# Tuning a minibinder against a BTB domain-containing protein

The binder covers a largely helical surface, bordered by loops, on a BTB domain-containing protein from *Denticeps clupeoides*. Leucines, isoleucines, methionines and tyrosines lie there alongside polar and charged residues.

Target sequence: MFLQDTKEQQTNRVEIKEMEPDVLKEILTYIYSGKAPNIRQMAAKLLAAADMYLLDRLKSMCEDTLCSSLTVDNAAETLILGDLHQAQHTKNDAVTFINVNAEEVTKTDGWTTLTDDHPHLITDLYQSLVSAVEPPAKRQRRF

Starting binder, 65 residues long: PPPPGMLALPQLLRAIDRMPARTRRHMIRRNPGMSGRDRRRMVRFLRRLRRILHAMARELVAANA

Modelled complex:
Amino acid sequence: MFLQDTKEQQTNRVEIKEMEPDVLKEILTYIYSGKAPNIRQMAAKLLAAADMYLLDRLKSMCEDTLCSSLTVDNAAETLILGDLHQAQHTKNDAVTFINVNAEEVTKTDGWTTLTDDHPHLITDLYQSLVSAVEPPAKRQRRF
Amino acid sequence: PPPPGMLALPQLLRAIDRMPARTRRHMIRRNPGMSGRDRRRMVRFLRRLRRILHAMARELVAANA
């Protein structure tokens, strides 16, 4: 998607393809019917589009799909996606999944991308881990 | 008449027409340093997107008629 929320200047004359026709069709189907029948095939791309167009319910539907589909192989990429599109539920679930499965996730190609290109997310993973090991009495003080 | 639970074509086109203003505000908010030239490029993109979505919406509604 060439109109991502990036800092890079684009000349807007690039031959970069516009949003994929299948994703645009799914968005229209959602607006038309309130349903997104092909969401499982395109949840990541549809999340990006739903965030861009402020389709909050569609965005939540994409997050539910992504979170239910978390695996060792996709968890790091899913965290990056959730951060990029301000999808907090996706981000939170991916953080938890990665920390629970850290031995396996840290060996994936997605982890290499995370550490190389999105190192700020390592801080989020660490903070979540630190909070999870707090003494139970300290956590209960939040009441 | 449109199928139950679905928008009539005029309502669908109106929903599509509201998207550019919302999208423009969102992108400006997330990119506060966006230049005037980049804003104009964004507006041109959103106008083209609107035209594409209108054409696709007519096809979608016709296919379900």

At the start, the binder's N-terminal loop lies against target Ile31, Tyr32 and Ser33. Helix 1 runs past target Leu28 toward Tyr53 and Leu54, while helix 2 returns along target Leu24, Leu28 and Tyr32.

All structures and binding effects here are computed, and only experiments could confirm them. Each mutant is made from, and compared with, the best design so far, called the reference.

## P3N

What happens when asparagine replaces Pro3 in the binder's N-terminal loop?

The substitution is predicted to be severely damaging. Pro3 only grazes target Tyr32, yet the mutant cannot be placed reliably on the target. So slight a contact does not explain the loss; proline's rigidity may help organize the loop.

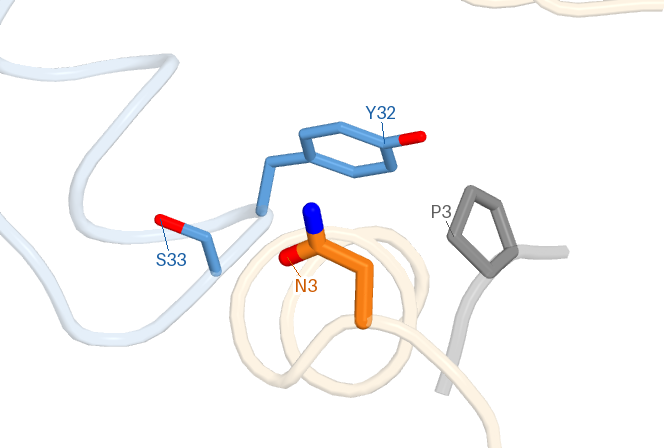
P3N overlaid on the reference pose near target Tyr32 and Ser33, with the old side chain gray, the new one orange and target residues blue. These views use one predicted model apiece and draw its polar contacts as dashes; a bond that most other predictions lack is treated as absent in the text.

## L7E/R44Y

How does the binder fare with glutamate at loop position 7 and tyrosine at position 44 in helix 2?

The prediction is strongly damaging, with no dependable bound arrangement. Binder Leu7 rests on target Ile31 and forms a backbone hydrogen bond with target Tyr32, whereas binder Arg44 has no lasting contact. A charge beside nonpolar Ile31 is a plausible cause, but neither substitution is tested alone.

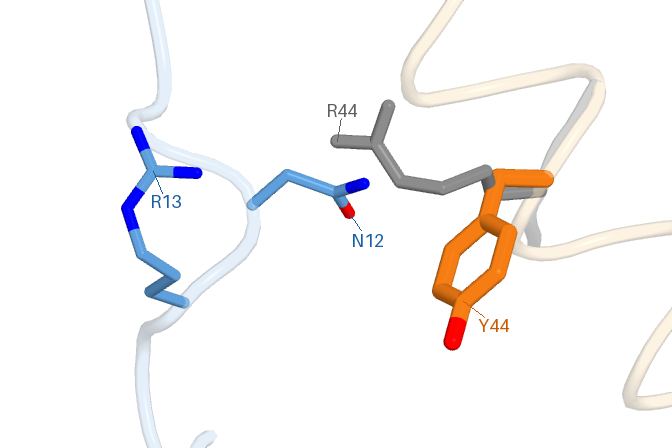
R44Y overlaid on the reference pose near target Asn12 and Arg13.

## G5T

What follows when the binder's loop residue Gly5 becomes threonine?

This is predicted to be highly damaging. Gly5 brushes target Tyr32 and Ser33, and with threonine the binder's placement becomes uncertain. The loop may need a backbone shape that glycine adopts easily and a branched residue resists.

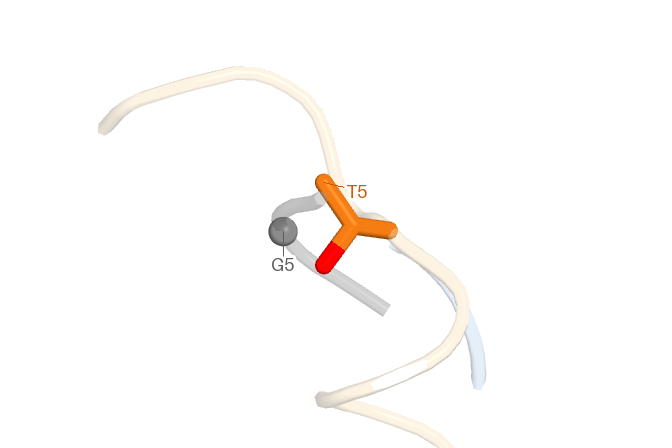
G5T overlaid on the reference pose, with no target residue close enough to show.

## V43E/F45Y

What is the effect of glutamate at position 43 and tyrosine at position 45, both in helix 2?

The pair is predicted to be advantageous and becomes the reference. Binder Phe45 only skims target Glu18, but Tyr45 settles against target Met19 and Met52 and hydrogen-bonds to target Tyr53. Binder Leu49 also gains target Met19, while binder Arg22 loses its hydrogen bond to the backbone of target Leu54.

Position 43 makes no persistent contact either way. Tyrosine, with a ring for packing and a hydroxyl for bonding, is the likelier contributor, though the two effects are not separated.

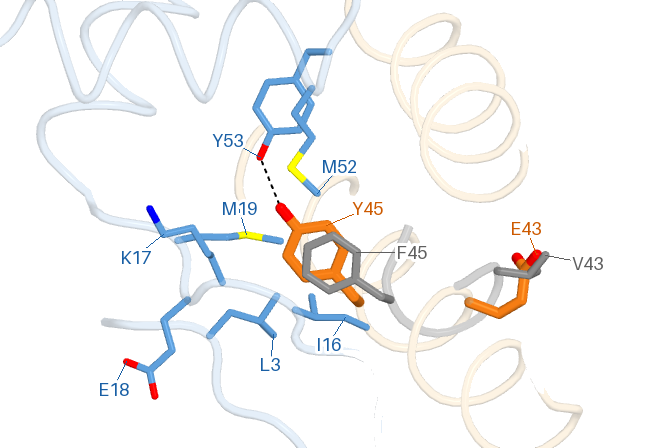
V43E/F45Y with target residues including Glu18, Met19, Met52 and Tyr53.

## A57H

How does histidine compare with alanine at position 57 of helix 2?

It is predicted to be severely damaging. Binder Ala57 lightly touches target Leu28 in the reference, and the mutant has no convincing bound position. A larger, polar ring probably fits poorly so close to that leucine.

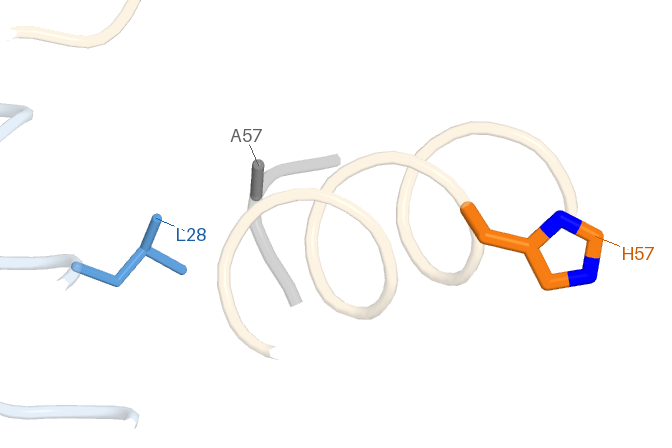
A57H overlaid on the reference pose beside target Leu28.

## A57Y

What does tyrosine do at the same position?

It too is predicted to be strongly damaging, and the light contact with target Leu28 gives way to an uncertain complex. Tyrosine can pack well against leucine, so the two results together suggest a shortage of room.

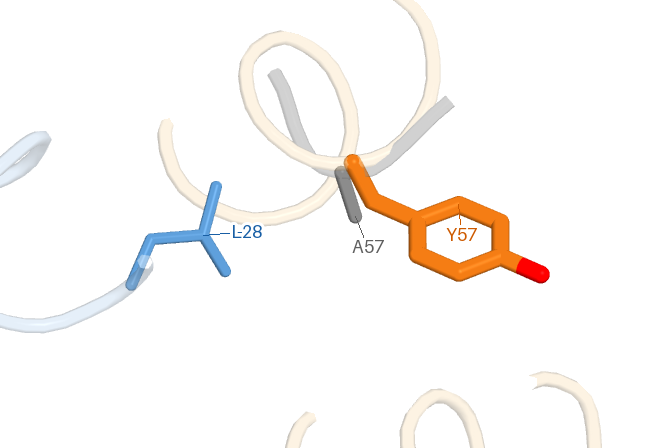
A57Y overlaid on the reference pose beside target Leu28.

## I16D/M27P

What happens when helix 1 takes aspartate at position 16 and proline at position 27?

A heavily damaging effect is predicted, with no reliable placement. In the reference, binder Ile16 lies against target Leu28, and binder Met27 against target Ile16. Aspartate brings charge to a nonpolar contact, and proline interrupts helical hydrogen bonding; either could be responsible.

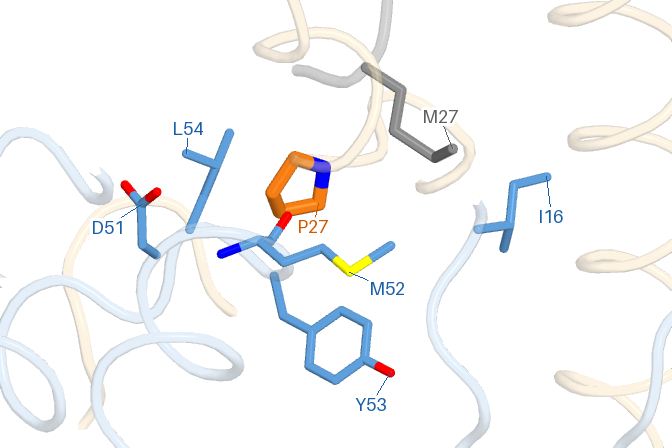
M27P overlaid on the reference pose near target Ile16, Met52, Tyr53 and Leu54.

## R41V/Y45D

How do valine at position 41 and aspartate at position 45 perform in helix 2?

Together they are predicted to be very damaging. Binder Asp45 reaches target Ile16 but lacks the tyrosine's packing with target Met19 and Met52 and its hydrogen bond to Tyr53. Neither residue at position 41 holds a contact.

The binder shifts, separating its Thr23 from target Tyr53 and its His26 from target Met52, and breaking the salt bridge from its Arg30 to target Asp51. A small, charged residue probably suits the methionine patch poorly, although R41V may contribute.

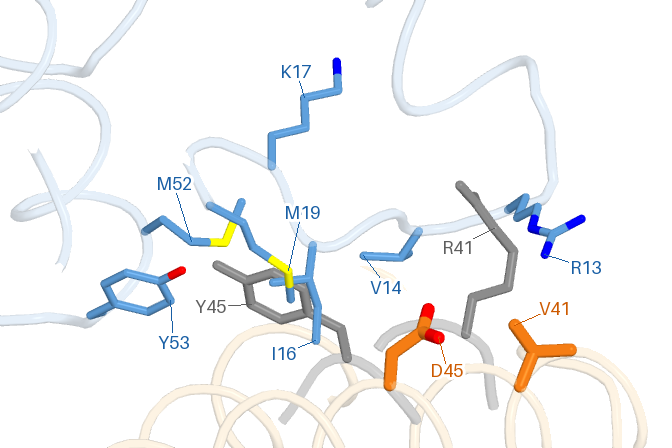
R41V/Y45D with target residues including Ile16, Met19, Met52 and Tyr53.

## M6S/L7Y

What results from serine and tyrosine at loop positions 6 and 7?

This mutant is predicted to be strongly damaging. Binder Met6 covers target Tyr32 and Ser33, whereas Ser6 hardly reaches Tyr32. Binder Tyr7 leans on target Tyr32 but loses Leu7's backbone hydrogen bond and its contact with target Ile31.

As the binder moves, its Tyr45 and Leu49 leave target Met19, and its Val61 leaves target Tyr32. The loop therefore seems to help position the whole binder.

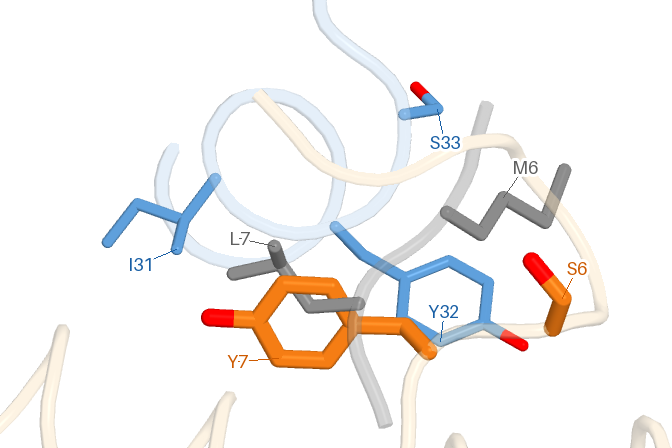
M6S/L7Y beside target Ile31, Tyr32 and Ser33.

## M6L

What if binder Met6 alone changes, to leucine?

The substitution is predicted to be advantageous and is carried forward. Leu6 keeps the contacts with target Tyr32 and Ser33, but the pose shifts. Binder Met19 gains target Leu28, binder Arg22 meets target Tyr53, and binder Thr23 trades packing for a hydrogen bond with that tyrosine. Binder His26 leaves target Leu54, and binder Arg30 loses its salt bridge to target Asp51.

Leucine may offer similar nonpolar cover with less flexibility, though the rearrangement obscures the cause.

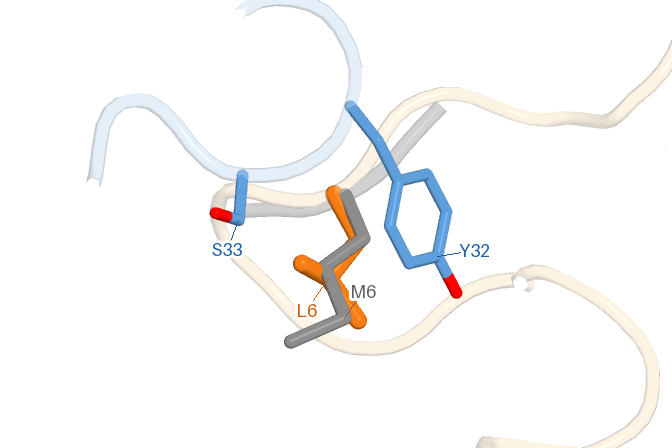
M6L beside target Tyr32 and Ser33.

## P20I/M27I

How does the binder respond to isoleucine at both positions 20 and 27 of helix 1?

The predicted effect is advantageous, making this the new reference. Neither isoleucine touches the target consistently, and binder Met27's contact with target Ile16 disappears. Elsewhere, binder Leu12 gains target Leu28, binder Met19 moves from target Ile27 and Leu28 to Leu55, and binder Thr23 replaces Arg22 in packing against target Tyr53.

The benefit looks indirect. Removing proline may let the helix settle differently, but neither substitution is isolated.

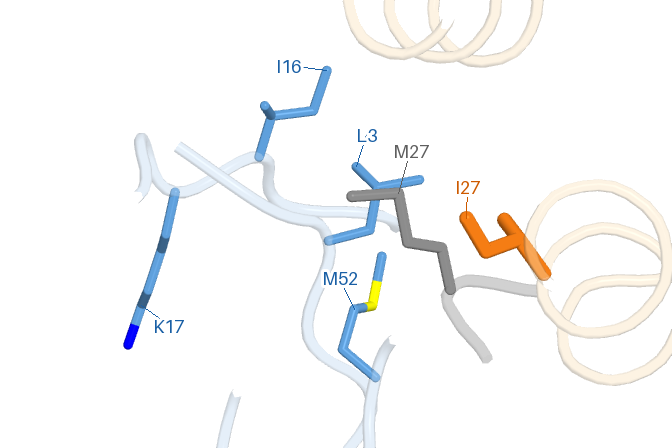
M27I with target Leu3, Ile16, Lys17 and Met52.

## Y45L

What happens when leucine replaces Tyr45 in helix 2?

It is predicted to be tolerated, and the reference stays. By now, binder Tyr45 lies against target Ile16 and hydrogen-bonds to target Tyr53. Leucine keeps only the packing, suggesting that nonpolar bulk matters more than the hydrogen bond in this pose.

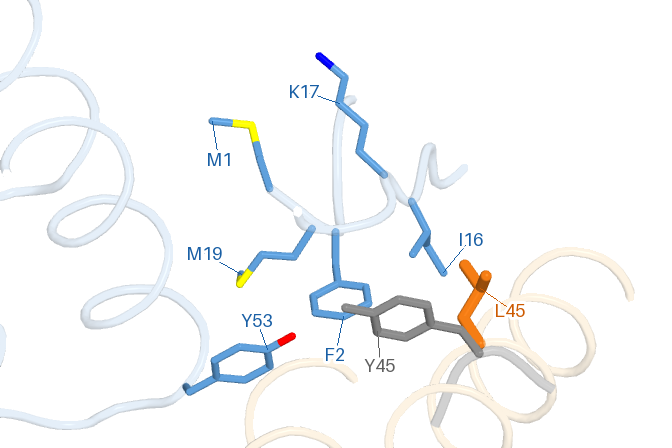
Y45L with target residues including Ile16, Met19 and Tyr53.

## R41K/Y45W

What about lysine at position 41 with tryptophan at position 45?

The pair is predicted to be neutral and is not kept. Binder Trp45 presses against target Met52 and Tyr53 in place of the tyrosine's contacts, while position 41 stays unengaged. Binder Arg48 gains target Met19, and binder Thr23 loses target Tyr53. These exchanges may roughly cancel.

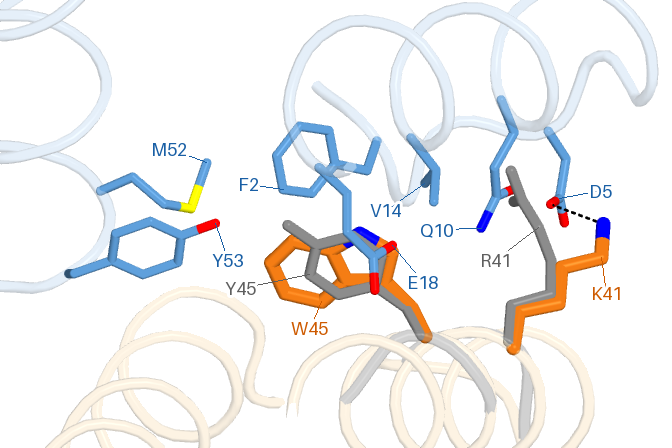
R41K/Y45W near target Glu18, Met52 and Tyr53, with the reference overlaid on the mutant's pose.

## M56W

How does tryptophan fare in place of Met56 in helix 2?

The prediction is that it is tolerated, leaving the reference unchanged. Both side chains contact target Leu24 and Lys25, but tryptophan reaches target Pro21 instead of Leu28. Binder Ala57 also loses target Leu28, so the larger ring appears to relocate packing without improving it.

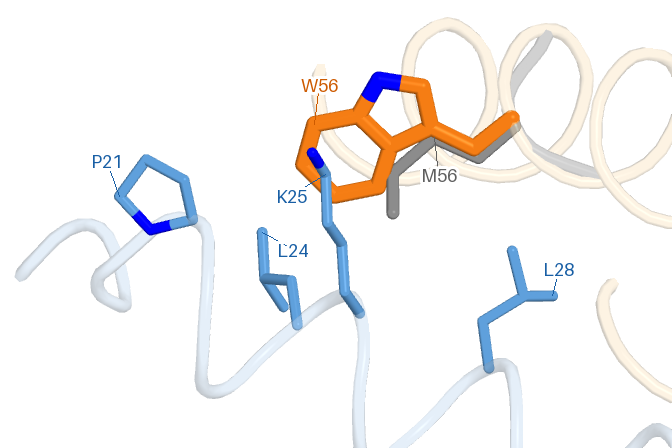
M56W beside target Pro21, Leu24, Lys25 and Leu28.

## G33N/R48E

What follows from asparagine at position 33, between the helices, and a charge reversal at position 48 in helix 2?

Little change is predicted, and neither is retained. Binder Arg48's salt bridge to target Glu18 gives way to packing between Glu48 and target Met19, while position 33 has no regular partner before or after. The bridge may be worth little, as is common for exposed ion pairs.

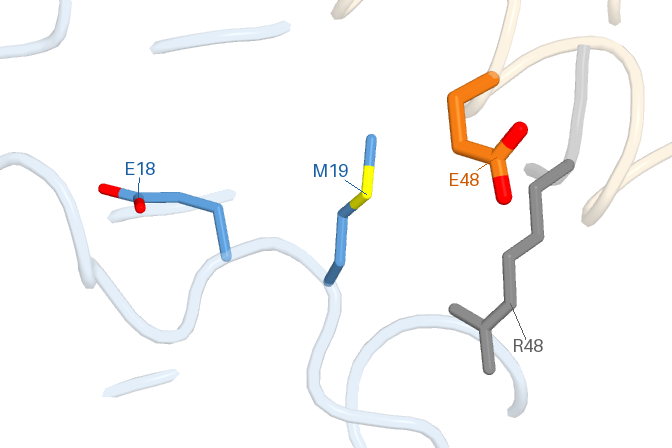
R48E beside target Glu18 and Met19.

## R48Y

What if binder Arg48 becomes tyrosine instead?

This is predicted to be tolerated, without displacing the reference. The salt bridge to target Glu18 disappears and tyrosine finds no stable partner, which is more direct evidence that the bridge is dispensable.

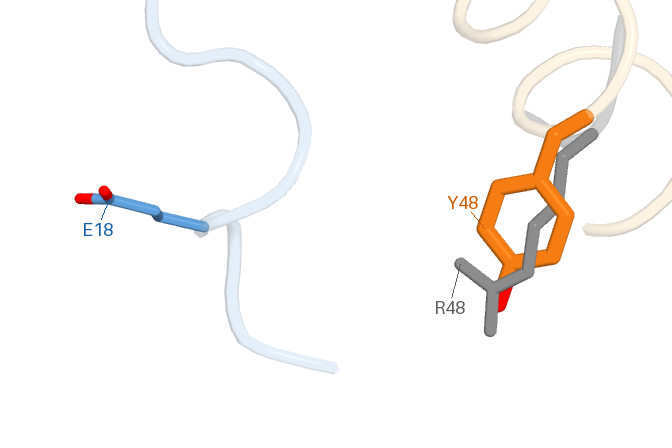
R48Y near target Glu18.

## R30K

How does lysine compare with Arg30 in helix 1?

The exchange is predicted to be neutral, so arginine stays. Binder Arg30 now only brushes target Gln86, and lysine holds no contact. There seems to be little here to lose.

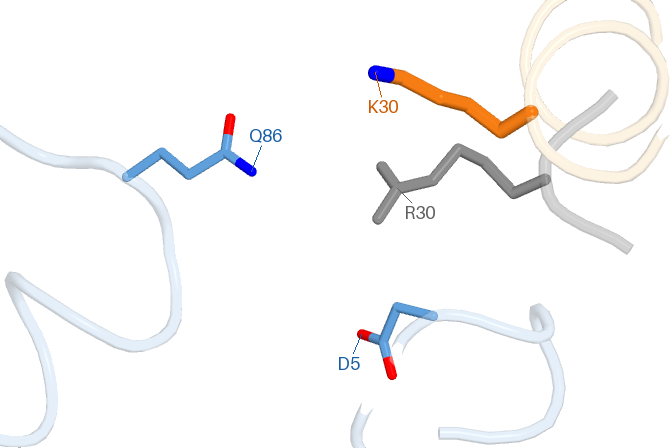
R30K near target Asp5 and Gln86.

## R30Y/R48S

What happens when binder Arg30 becomes tyrosine and Arg48 becomes serine?

Together they are predicted to be tolerated, and the reference stands. Tyr30 grazes target Leu3 rather than Gln86, and Ser48 gives up the bridge to target Glu18. Neither positive charge appears essential.

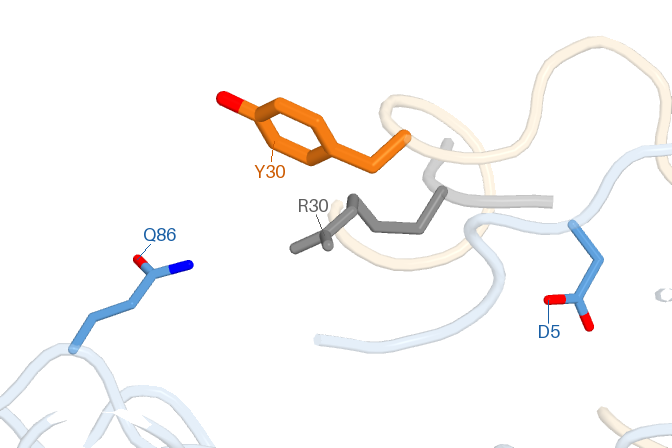
R30Y near target Asp5 and Gln86.

## I27F

What does phenylalanine do at position 27 of helix 1?

It is predicted to make no appreciable difference and is not adopted. Binder Ile27 has no lasting contact, whereas Phe27 lies against target Met1, Phe2 and Leu3, and binder Arg22 gains target Leu54. The added contacts do not explain the flat result; the target's N-terminus may be too mobile to reward packing.

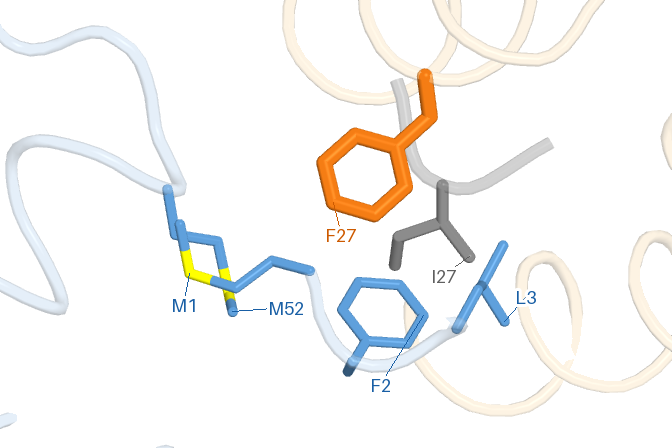
I27F with target Met1, Phe2, Leu3 and Met52.

## M6L/P20I/M27I/V43E/F45Y

The best design overall carries these five substitutions. It is predicted to be far better than the start, and its interface is modelled with confidence.

Final sequence: PPPPGLLALPQLLRAIDRMIARTRRHIIRRNPGMSGRDRRRMERYLRRLRRILHAMARELVAANA

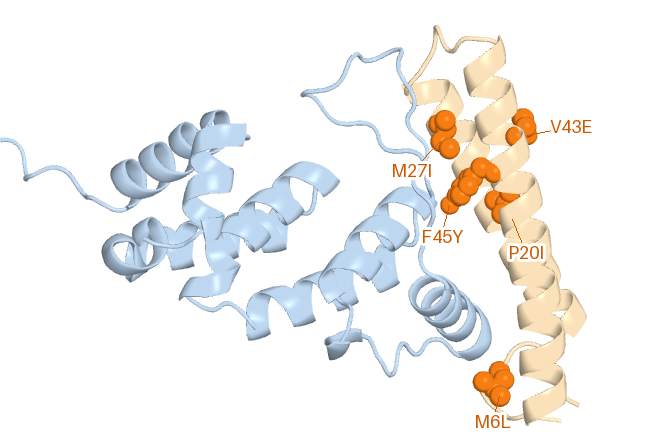
The final complex, with the target pale blue, the binder pale orange and the substituted side chains as orange spheres.

## What this target wants from a binder

The predictions favor nonpolar cover over target Leu24, Leu28, Ile31 and Tyr32. Binder Leu6 and Leu7 supply it from the loop, with Leu7 adding a backbone hydrogen bond. Binder Leu12, Ile16, Leu49, Met56, Leu60 and Val61 supply it from the helices, alongside the small Ala57.

Around target Ile16 and Tyr53, the predictions favor a sizeable, mostly nonpolar residue at binder position 45, where tyrosine, leucine and tryptophan (tested with R41K) fare similarly. Binder Met19, Thr23 and His26 cover target Tyr53 to Leu55. Binder positions 30 and 48 accept varied chemistry, and extra bulk at 27 or 56 brings no predicted gain.

The predictions argue against rings at binder position 57 and against disturbing Pro3 or Gly5. On the less certain evidence of paired substitutions, they also disfavor acidic residues at 7, 16 or 45, proline at 27, and serine at 6 combined with tyrosine at 7.